User: The target is a response regulator from the Telluria group, with this sequence: MSTHILILDDDPDVATAARLLLRRRHEQVVTLCDPAALPALLAQGPDAVPDVVLLDLNFTPGFIDGAEGLALLDLLLAQTSPPAVIAMTAYADVPLAVAALQRGAGDFITKPWDNARLVAAVDQALARRAARRTR

The starting design is a 63-residue minibinder: SPLSRREFVDRLYENLEELMEAFAEDEERGEYGVLTPEDFEELREFARRVERKRRRVYEEENQ

Computed backbone of the complex, before any changes:
């Protein structure tokens, strides 16, 4: 199996747009709309852990600080072989993007994105992750 | 603050147009890579959905 990409976003149009874009280049691109399903997915074993996660930080309406998204980020980065995480945020949510980067996200993308920028971010995330693993 | 509904759907539509063009080029060249017939079907269904959404948003904001 080649690269495994997970898209964690509850907006089906956003998730579909990202999936189809990345499917042109990557064999395994999976979407997950329910953040509560992430722990069970990770518990399936190390082969179930993605190489890259596109993580929406704004899952819960009425929460202004993205606490659920940041908790999911912490969970992903706690894995033995953690994925590279690209945070996805509303374009006006710069403080949340900064918080994600400070916690260890490798990059961030505003929604909606520039397609070339998203493809490049995924490619860069994969390259950085591969470099870490060979050390 | 977040983008307006119109700005959001316009950007989504631009992304869709670029994607449709890229898929069409892959199909014409026979360079499918990892793409499946299901991906093309999903793209067509998604395109119809986004077009309807964009039209609705424009009609609602112009009333």
């Amino acid at each position: 199996m080649s690269t495994h990409i997970l898209i964690l976003d509850d907006d089906p149009d956003v998730a579909t747009a990202a999936r189809l874009l990345l499917r042109r280049r990557h064999e395994q691109v999976v979407t997950l709309c329910d953040p509560a399903a992430l722990p069970a997915l990770l518990a399936q074993g190390p082969d179930a852990v993605p190489d890259v996660v596109l993580l929406d930080l704004n899952f819960t309406p009425g929460f202004i600080d993205g606490a659920e998204g940041l908790a999911l980020l912490d969970l992903l980065l706690a894995q033995t072989s953690p994925p590279a995480v690209i945070a996805m945020t509303a374009y006006a949510d710069v403080p949340l993007a900064v918080a994600a980067l400070q916690r260890g996200a490798g990059d961030f993308i505003t929604k909606p994105w520039d397609n070339a920028r998203l493809v490049a971010a995924v490619d860069q995330a994969l390259a950085r992750r591969a470099a870490r693993r060979t050390r | 603050s977040p983008l307006s509904r119109r700005e959001f759907v316009d950007r989504l539509y631009e992304n869709l147009e670029e994607l449709m063009e890229a898929f069409a080029e892959d199909e014409e060249r026979g360079e499918y890579g990892v793409l499946t017939p299901e991906d093309f079907e999903e793209l067509r269904e998604f395109a119809r959905r986004v077009e309807r959404k964009r039209r609705r948003v424009y009609e609602e904001e112009n009333q």

How does it sit on the target?

Expert: The structures and all effects on binding are predictions from modelled interfaces, not measurements. The binder lays two helices and their connecting loop against a target helix. Binder L19, F23, L43 and F46 gather around target L20. Salt bridges flank this hydrophobic centre: binder D26, D39 and E42 face target R19, R23 and R24, while binder R49 and K53 pair with target D13. The binder's first helix also reaches the target stretch from P112 to N115.

User: With that design as the current lead, what does P2V+L43M do?

Expert: Predicted affinity is lower, so the lead stays. In the binder's opening loop, valine rests against target Y91, which proline only grazed. In the second helix, methionine meets target L20 as leucine did. These contacts do not explain the loss.

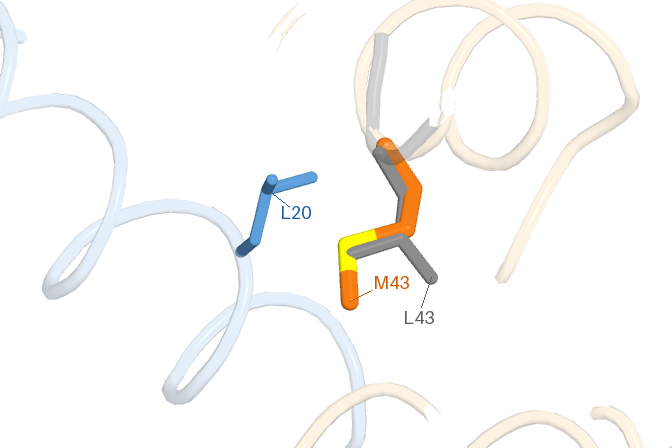
Binder L43M beside target L20, with the old side chain gray, the new one orange and target residues blue. Only one of the repeated predictions is pictured each time, with dashes for its possible hydrogen bonds; the description keeps to bonds found in a majority of the models.

User: What about D26N+L35F?

Expert: The pair is expected to reduce affinity greatly and is dropped. Neutral asparagine gives up the first helix's salt bridge to target R24. In the connecting loop, phenylalanine keeps leucine's contacts with target R23 and R24 and adds L20. Lost charge or crowding by the ring could be responsible.

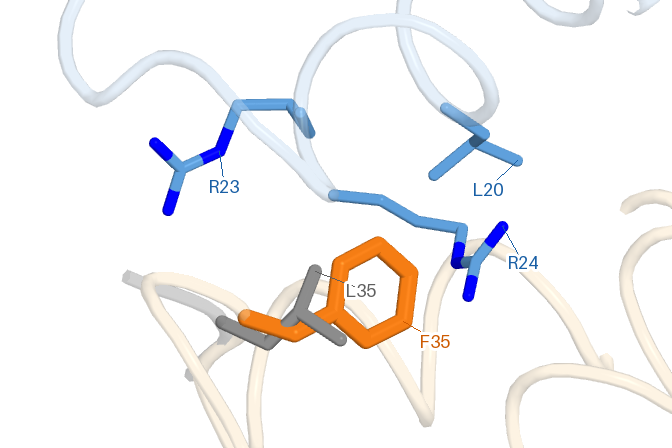
Binder L35F with target L20, R23 and R24.

User: How does N15H+F46W fare?

Expert: Predicted affinity decreases, and neither mutation is kept. Histidine retains the hydrogen bond to target W113's backbone, but the binder's backbone bond to target N115 disappears. Tryptophan gains a hydrogen bond to target D13 while leaving L20, possibly a poor trade for hydrophobic packing. The two effects cannot be separated.

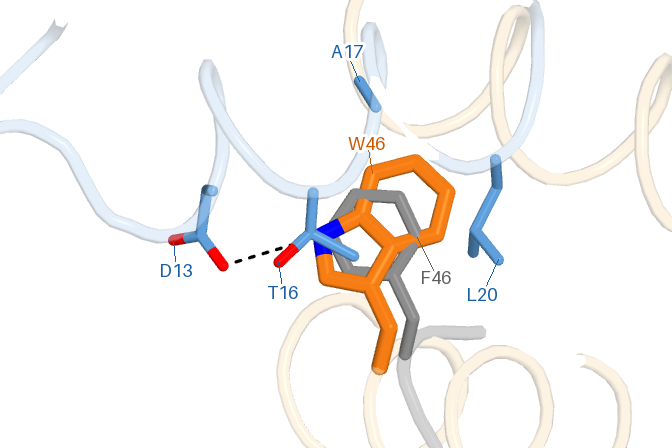
Binder F46W with target D13, T16, A17 and L20.

User: And F23I+K53I?

Expert: Predicted affinity is lower, leaving the lead in place. Binder F23 lay against target L20 and R24, whereas the shorter isoleucine finds no stable partner. Binder I53 cannot form lysine's salt bridge to target D13. Either loss could matter, and the bridge from binder D39 to target R19 also goes.

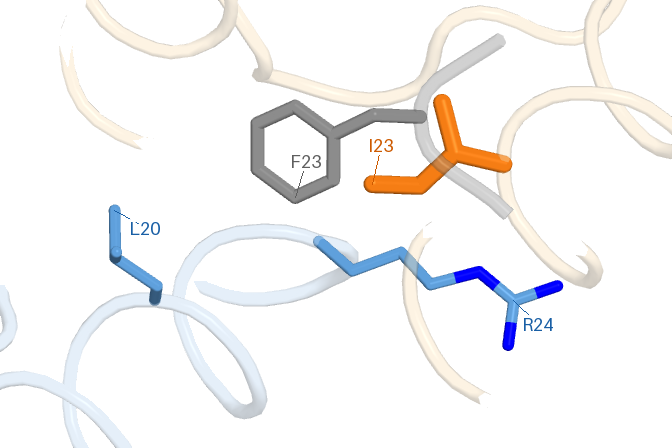
Binder F23I with target L20 and R24.

User: What happens with D26N+L43M?

Expert: Predicted affinity is about the same, so the pair is not adopted. Binder N26 replaces the salt bridge to target R24 with a hydrogen bond, and M43 still covers target L20. Their tolerance here casts suspicion on P2V and L35F in the earlier trials, though neither is tested alone.

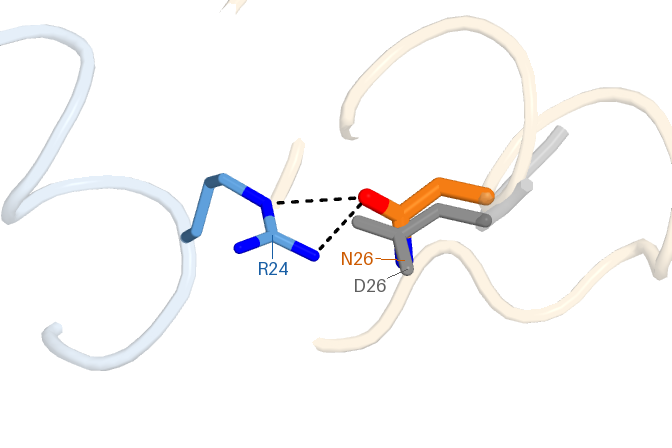
Binder D26N with target R24.

User: What does N15S do by itself?

Expert: It leaves predicted affinity essentially unchanged, and the lead keeps asparagine. Serine preserves the hydrogen bonds to target W113 and N115 but no longer packs against N115, suggesting that this packing adds little.

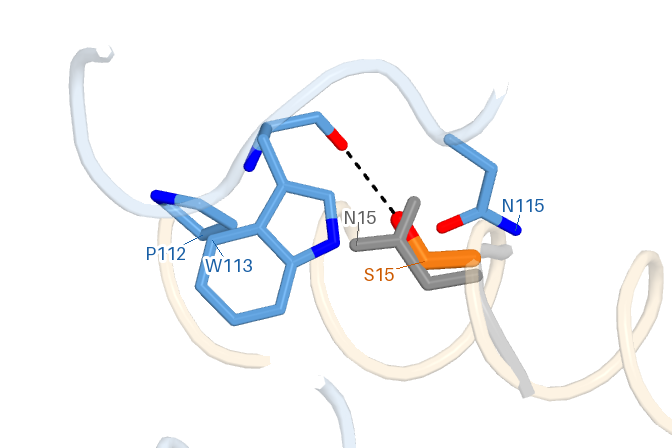
Binder N15S with target P112, W113 and N115.

User: How about E18T+D39I?

Expert: This is expected to reduce affinity and is set aside. Threonine loses glutamate's hydrogen bond to target N115. In the second helix, isoleucine touches target R23 but forfeits aspartate's salt bridges to R19 and R23, and binder V34 and L35 stop packing against that same R23. Removing an acid beside two arginines is a plausible cause, though it is not isolated.

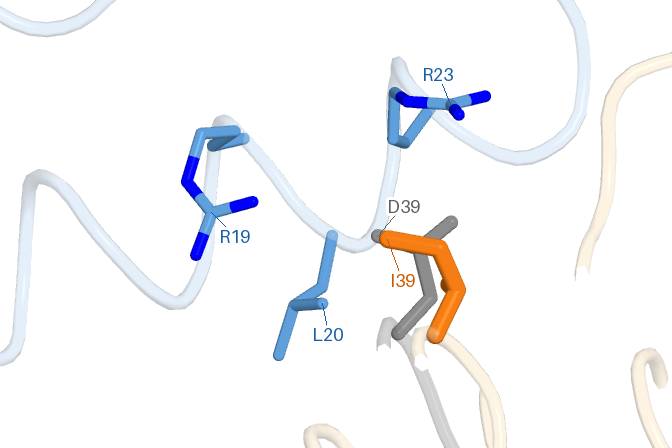
Binder D39I with target R19, L20 and R23.

User: What is the effect of S1P?

Expert: Predicted affinity holds steady, and the lead is unchanged. Serine and proline alike only brush target Y91 and A92, so the binder's tip probably contributes little.

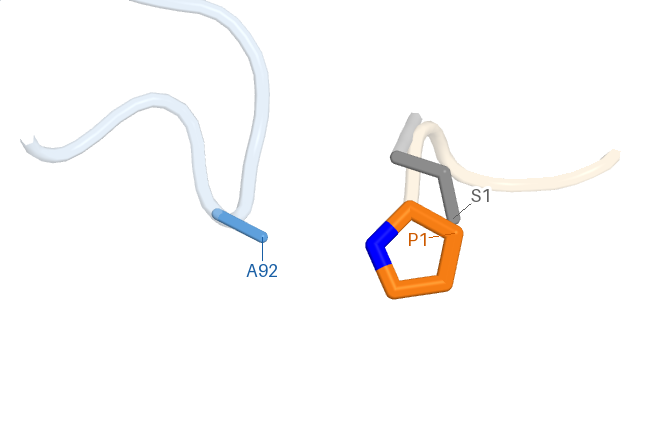
Binder S1P with target A92.

User: And L3K?

Expert: No real change in affinity is predicted, so leucine stays. Binder L3 leans on target Y91 and P112 from the opening loop, while lysine makes no lasting contact. That peripheral packing appears dispensable.

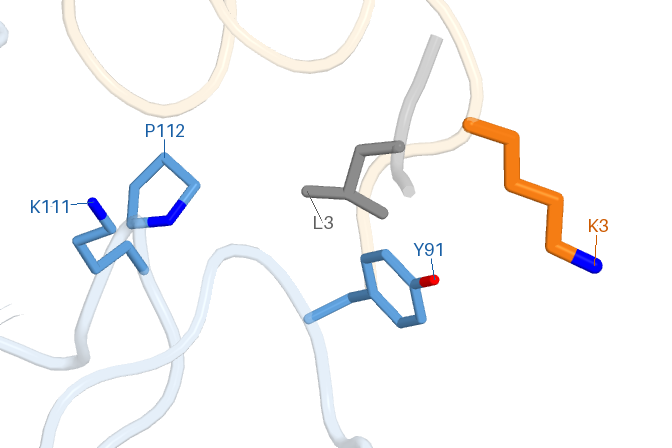
Binder L3K with target Y91, K111 and P112.

User: What does L19R give?

Expert: Predicted affinity decreases sharply, and the mutation is discarded. Binder L19 sits in the first helix against target L20 and L21. With arginine, the binder cannot be placed reliably, so its new contacts are unknown. A long, charged side chain probably suits this hydrophobic patch poorly.

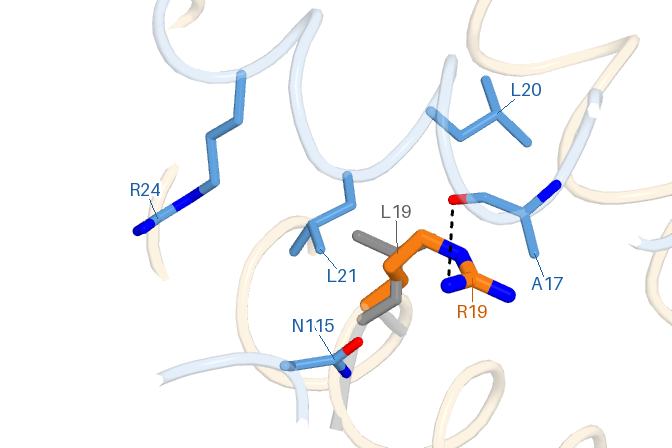
Binder L19R with target A17, L20, L21, R24 and N115.

User: How does R11H+L19A compare with the current lead?

Expert: Its predicted affinity is far lower, so the lead stands. Binder R11 touched target P112, hydrogen-bonded to W113's backbone and paired with D114. The variant has no dependable modelled arrangement. Histidine may fall short of those partners, and alanine may leave a gap beside target L20 and L21, but the blame cannot be divided.

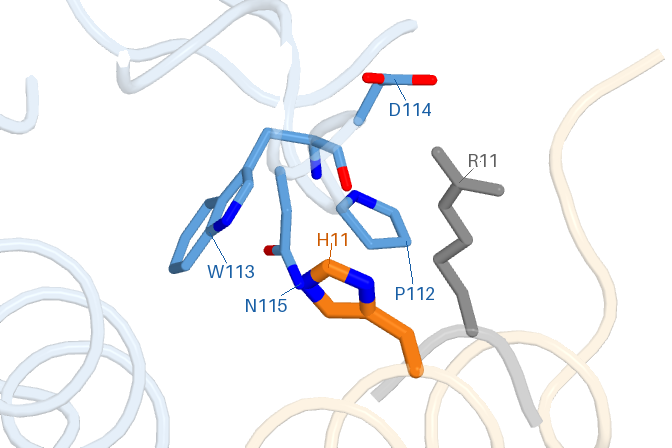
Binder R11H with target P112, W113, D114 and N115.

User: What about V34P?

Expert: Predicted affinity is higher, and this becomes the current lead. In the connecting loop, proline keeps valine's backbone hydrogen bond to target R23 and its packing with R23, H26 and E27, and adds R24 and R25. Binder F46 loses contact with target L20. Proline restricts the backbone, so it may hold the loop in a shape that fits the end of the target helix.

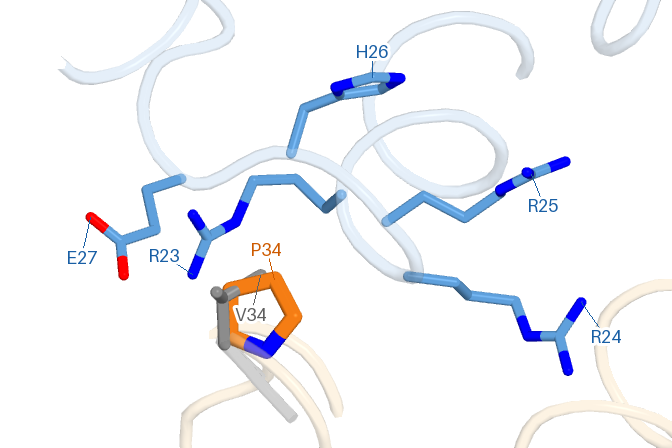
Binder V34P with target R23, R24, R25, H26 and E27.

User: On that lead, what does L19I+F23Y do?

Expert: The pair is expected to enhance affinity, and both mutations join V34P in the lead. Binder I19 packs against target A17 and L21, where leucine met L20 and L21. Binder Y23 keeps the ring contacts with target L20 and R24 and adds a hydrogen bond to L20's backbone. Binder F46 also regains target L20. The gain could come from repacking, the new bond or both.

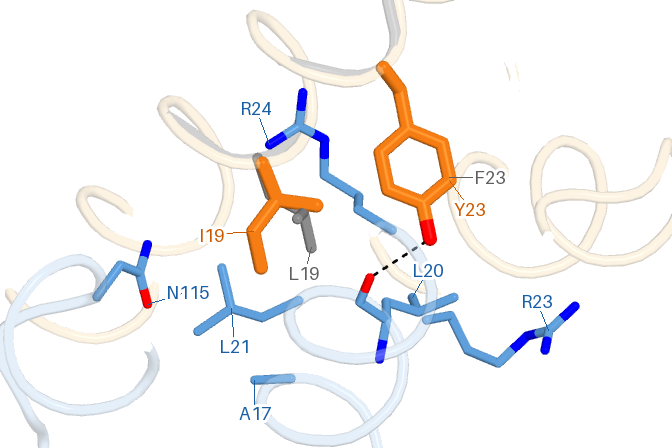
Binder L19I+F23Y with target A17, L20, L21, R23, R24 and N115.

User: What happens with Y23L+D39P?

Expert: A large decrease in affinity is predicted, and neither is retained. The complex is too uncertain to assign new contacts. Leucine lacks the ring and hydroxyl that served tyrosine at target L20 and R24. Proline removes the acid facing target R19 and R23 and might also distort the binder's second helix.

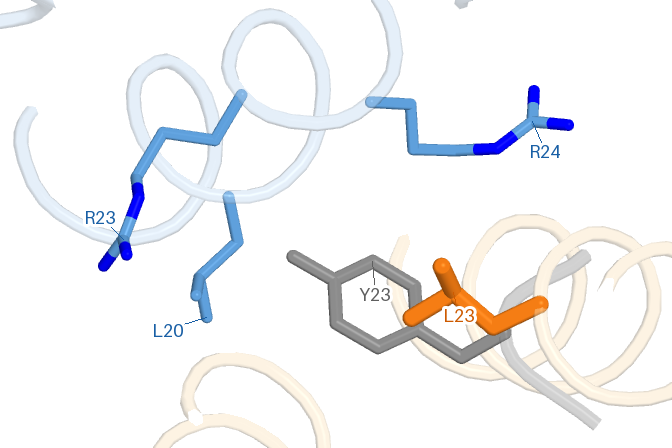
Binder Y23L with target L20, R23 and R24.

User: And N15F+L35G?

Expert: Predicted affinity is much lower, so the lead is unchanged. Phenylalanine spreads over target A17, L21, W113 and N115 but loses the hydrogen bonds made at that position. Glycine gives up leucine's packing against target R23 and R24 and may loosen the binder's loop. Either mutation could account for the drop.

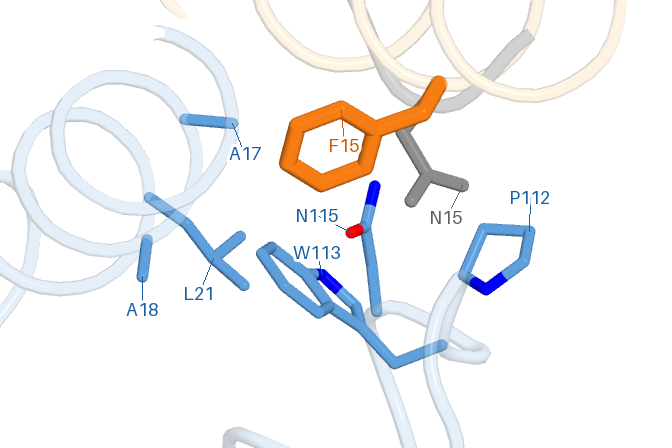
Binder N15F with target A17, A18, L21, P112, W113 and N115.

User: How does R11K fare?

Expert: Predicted affinity stays about level, and arginine remains. In the current lead, binder R11 only rests on target P112. Lysine does the same and adds a salt bridge to target D114, which seems to be worth little here.

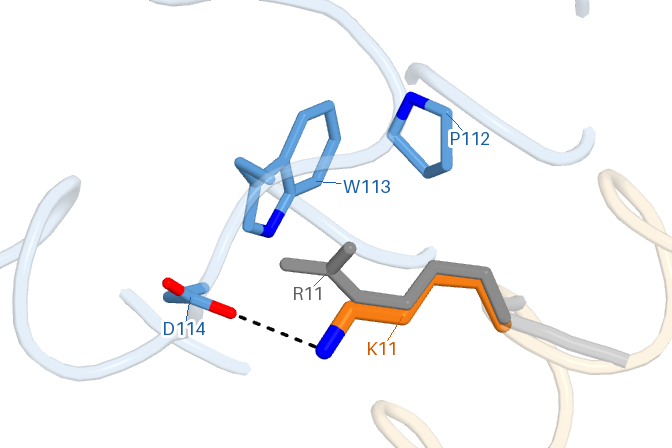
Binder R11K with target P112, W113 and D114.

User: What about N15V+E18G?

Expert: Predicted affinity increases, and both mutations enter the lead. Valine trades asparagine's hydrogen bond to target W113 for packing against it, and keeps the backbone bond to target N115 while no longer packing there. Glycine gives up glutamate's hydrogen bond to target N115. A compact hydrophobic group may suit the tryptophan, but neither mutation can be credited alone.

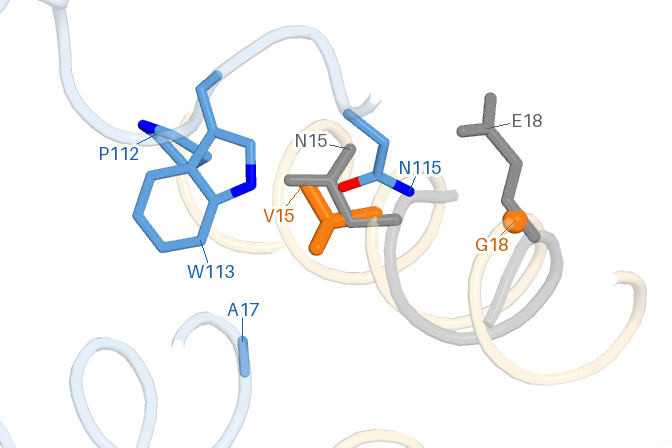
Binder N15V+E18G with target A17, P112, W113 and N115.

User: Which design is best overall?

Expert: The one carrying N15V+E18G+L19I+F23Y+V34P. Its predicted affinity is far higher than the starting design's, and its interface is modelled with confidence. Its sequence is: SPLSRREFVDRLYEVLEGIMEAYAEDEERGEYGPLTPEDFEELREFARRVERKRRRVYEEENQ

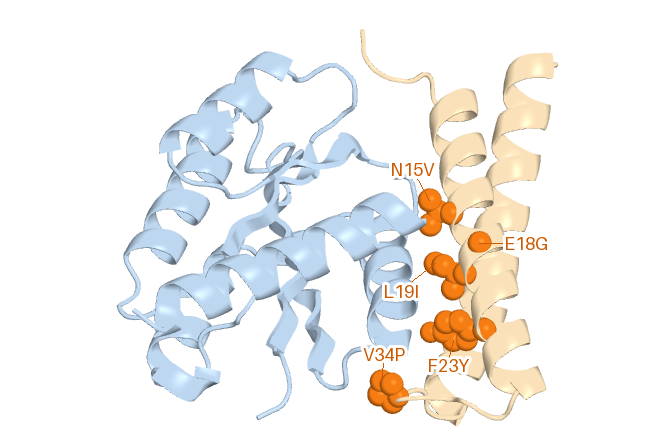
The final complex, with the target pale blue, the binder pale orange and side chains that differ from the start as orange spheres.

User: What does this target want from a binder?

Expert: The predictions favor a hydrophobic centre over target A17, L20 and L21. On the binder, that means a branched aliphatic residue at 19 and an aromatic ring at 23, best as isoleucine with tyrosine, supported by L43 and F46. In the binder's loop, they favor proline at 34, the only gain traced to a single mutation, and leucine at 35 against target R23 and R24.

Around that centre, the best design keeps complementary charges: binder D39 and E42 toward target R19 and R23, and binder R49 and K53 toward target D13. Binder position 26 appears to accept an acid or an amide beside target R24. At binder position 15, the predictions favor compact residues that preserve the backbone bond to target N115, best as valine paired with G18. The single mutations at binder positions 1, 3 and 11 matter little.

The clearest thing to avoid is arginine at binder position 19. Predicted affinity is also lower with alanine there, rings at 15, aliphatic residues at 23, glycine or phenylalanine at 35, tryptophan at 46, or loss of charge at 39 or 53. Those warnings are less certain, because each rests on paired mutations.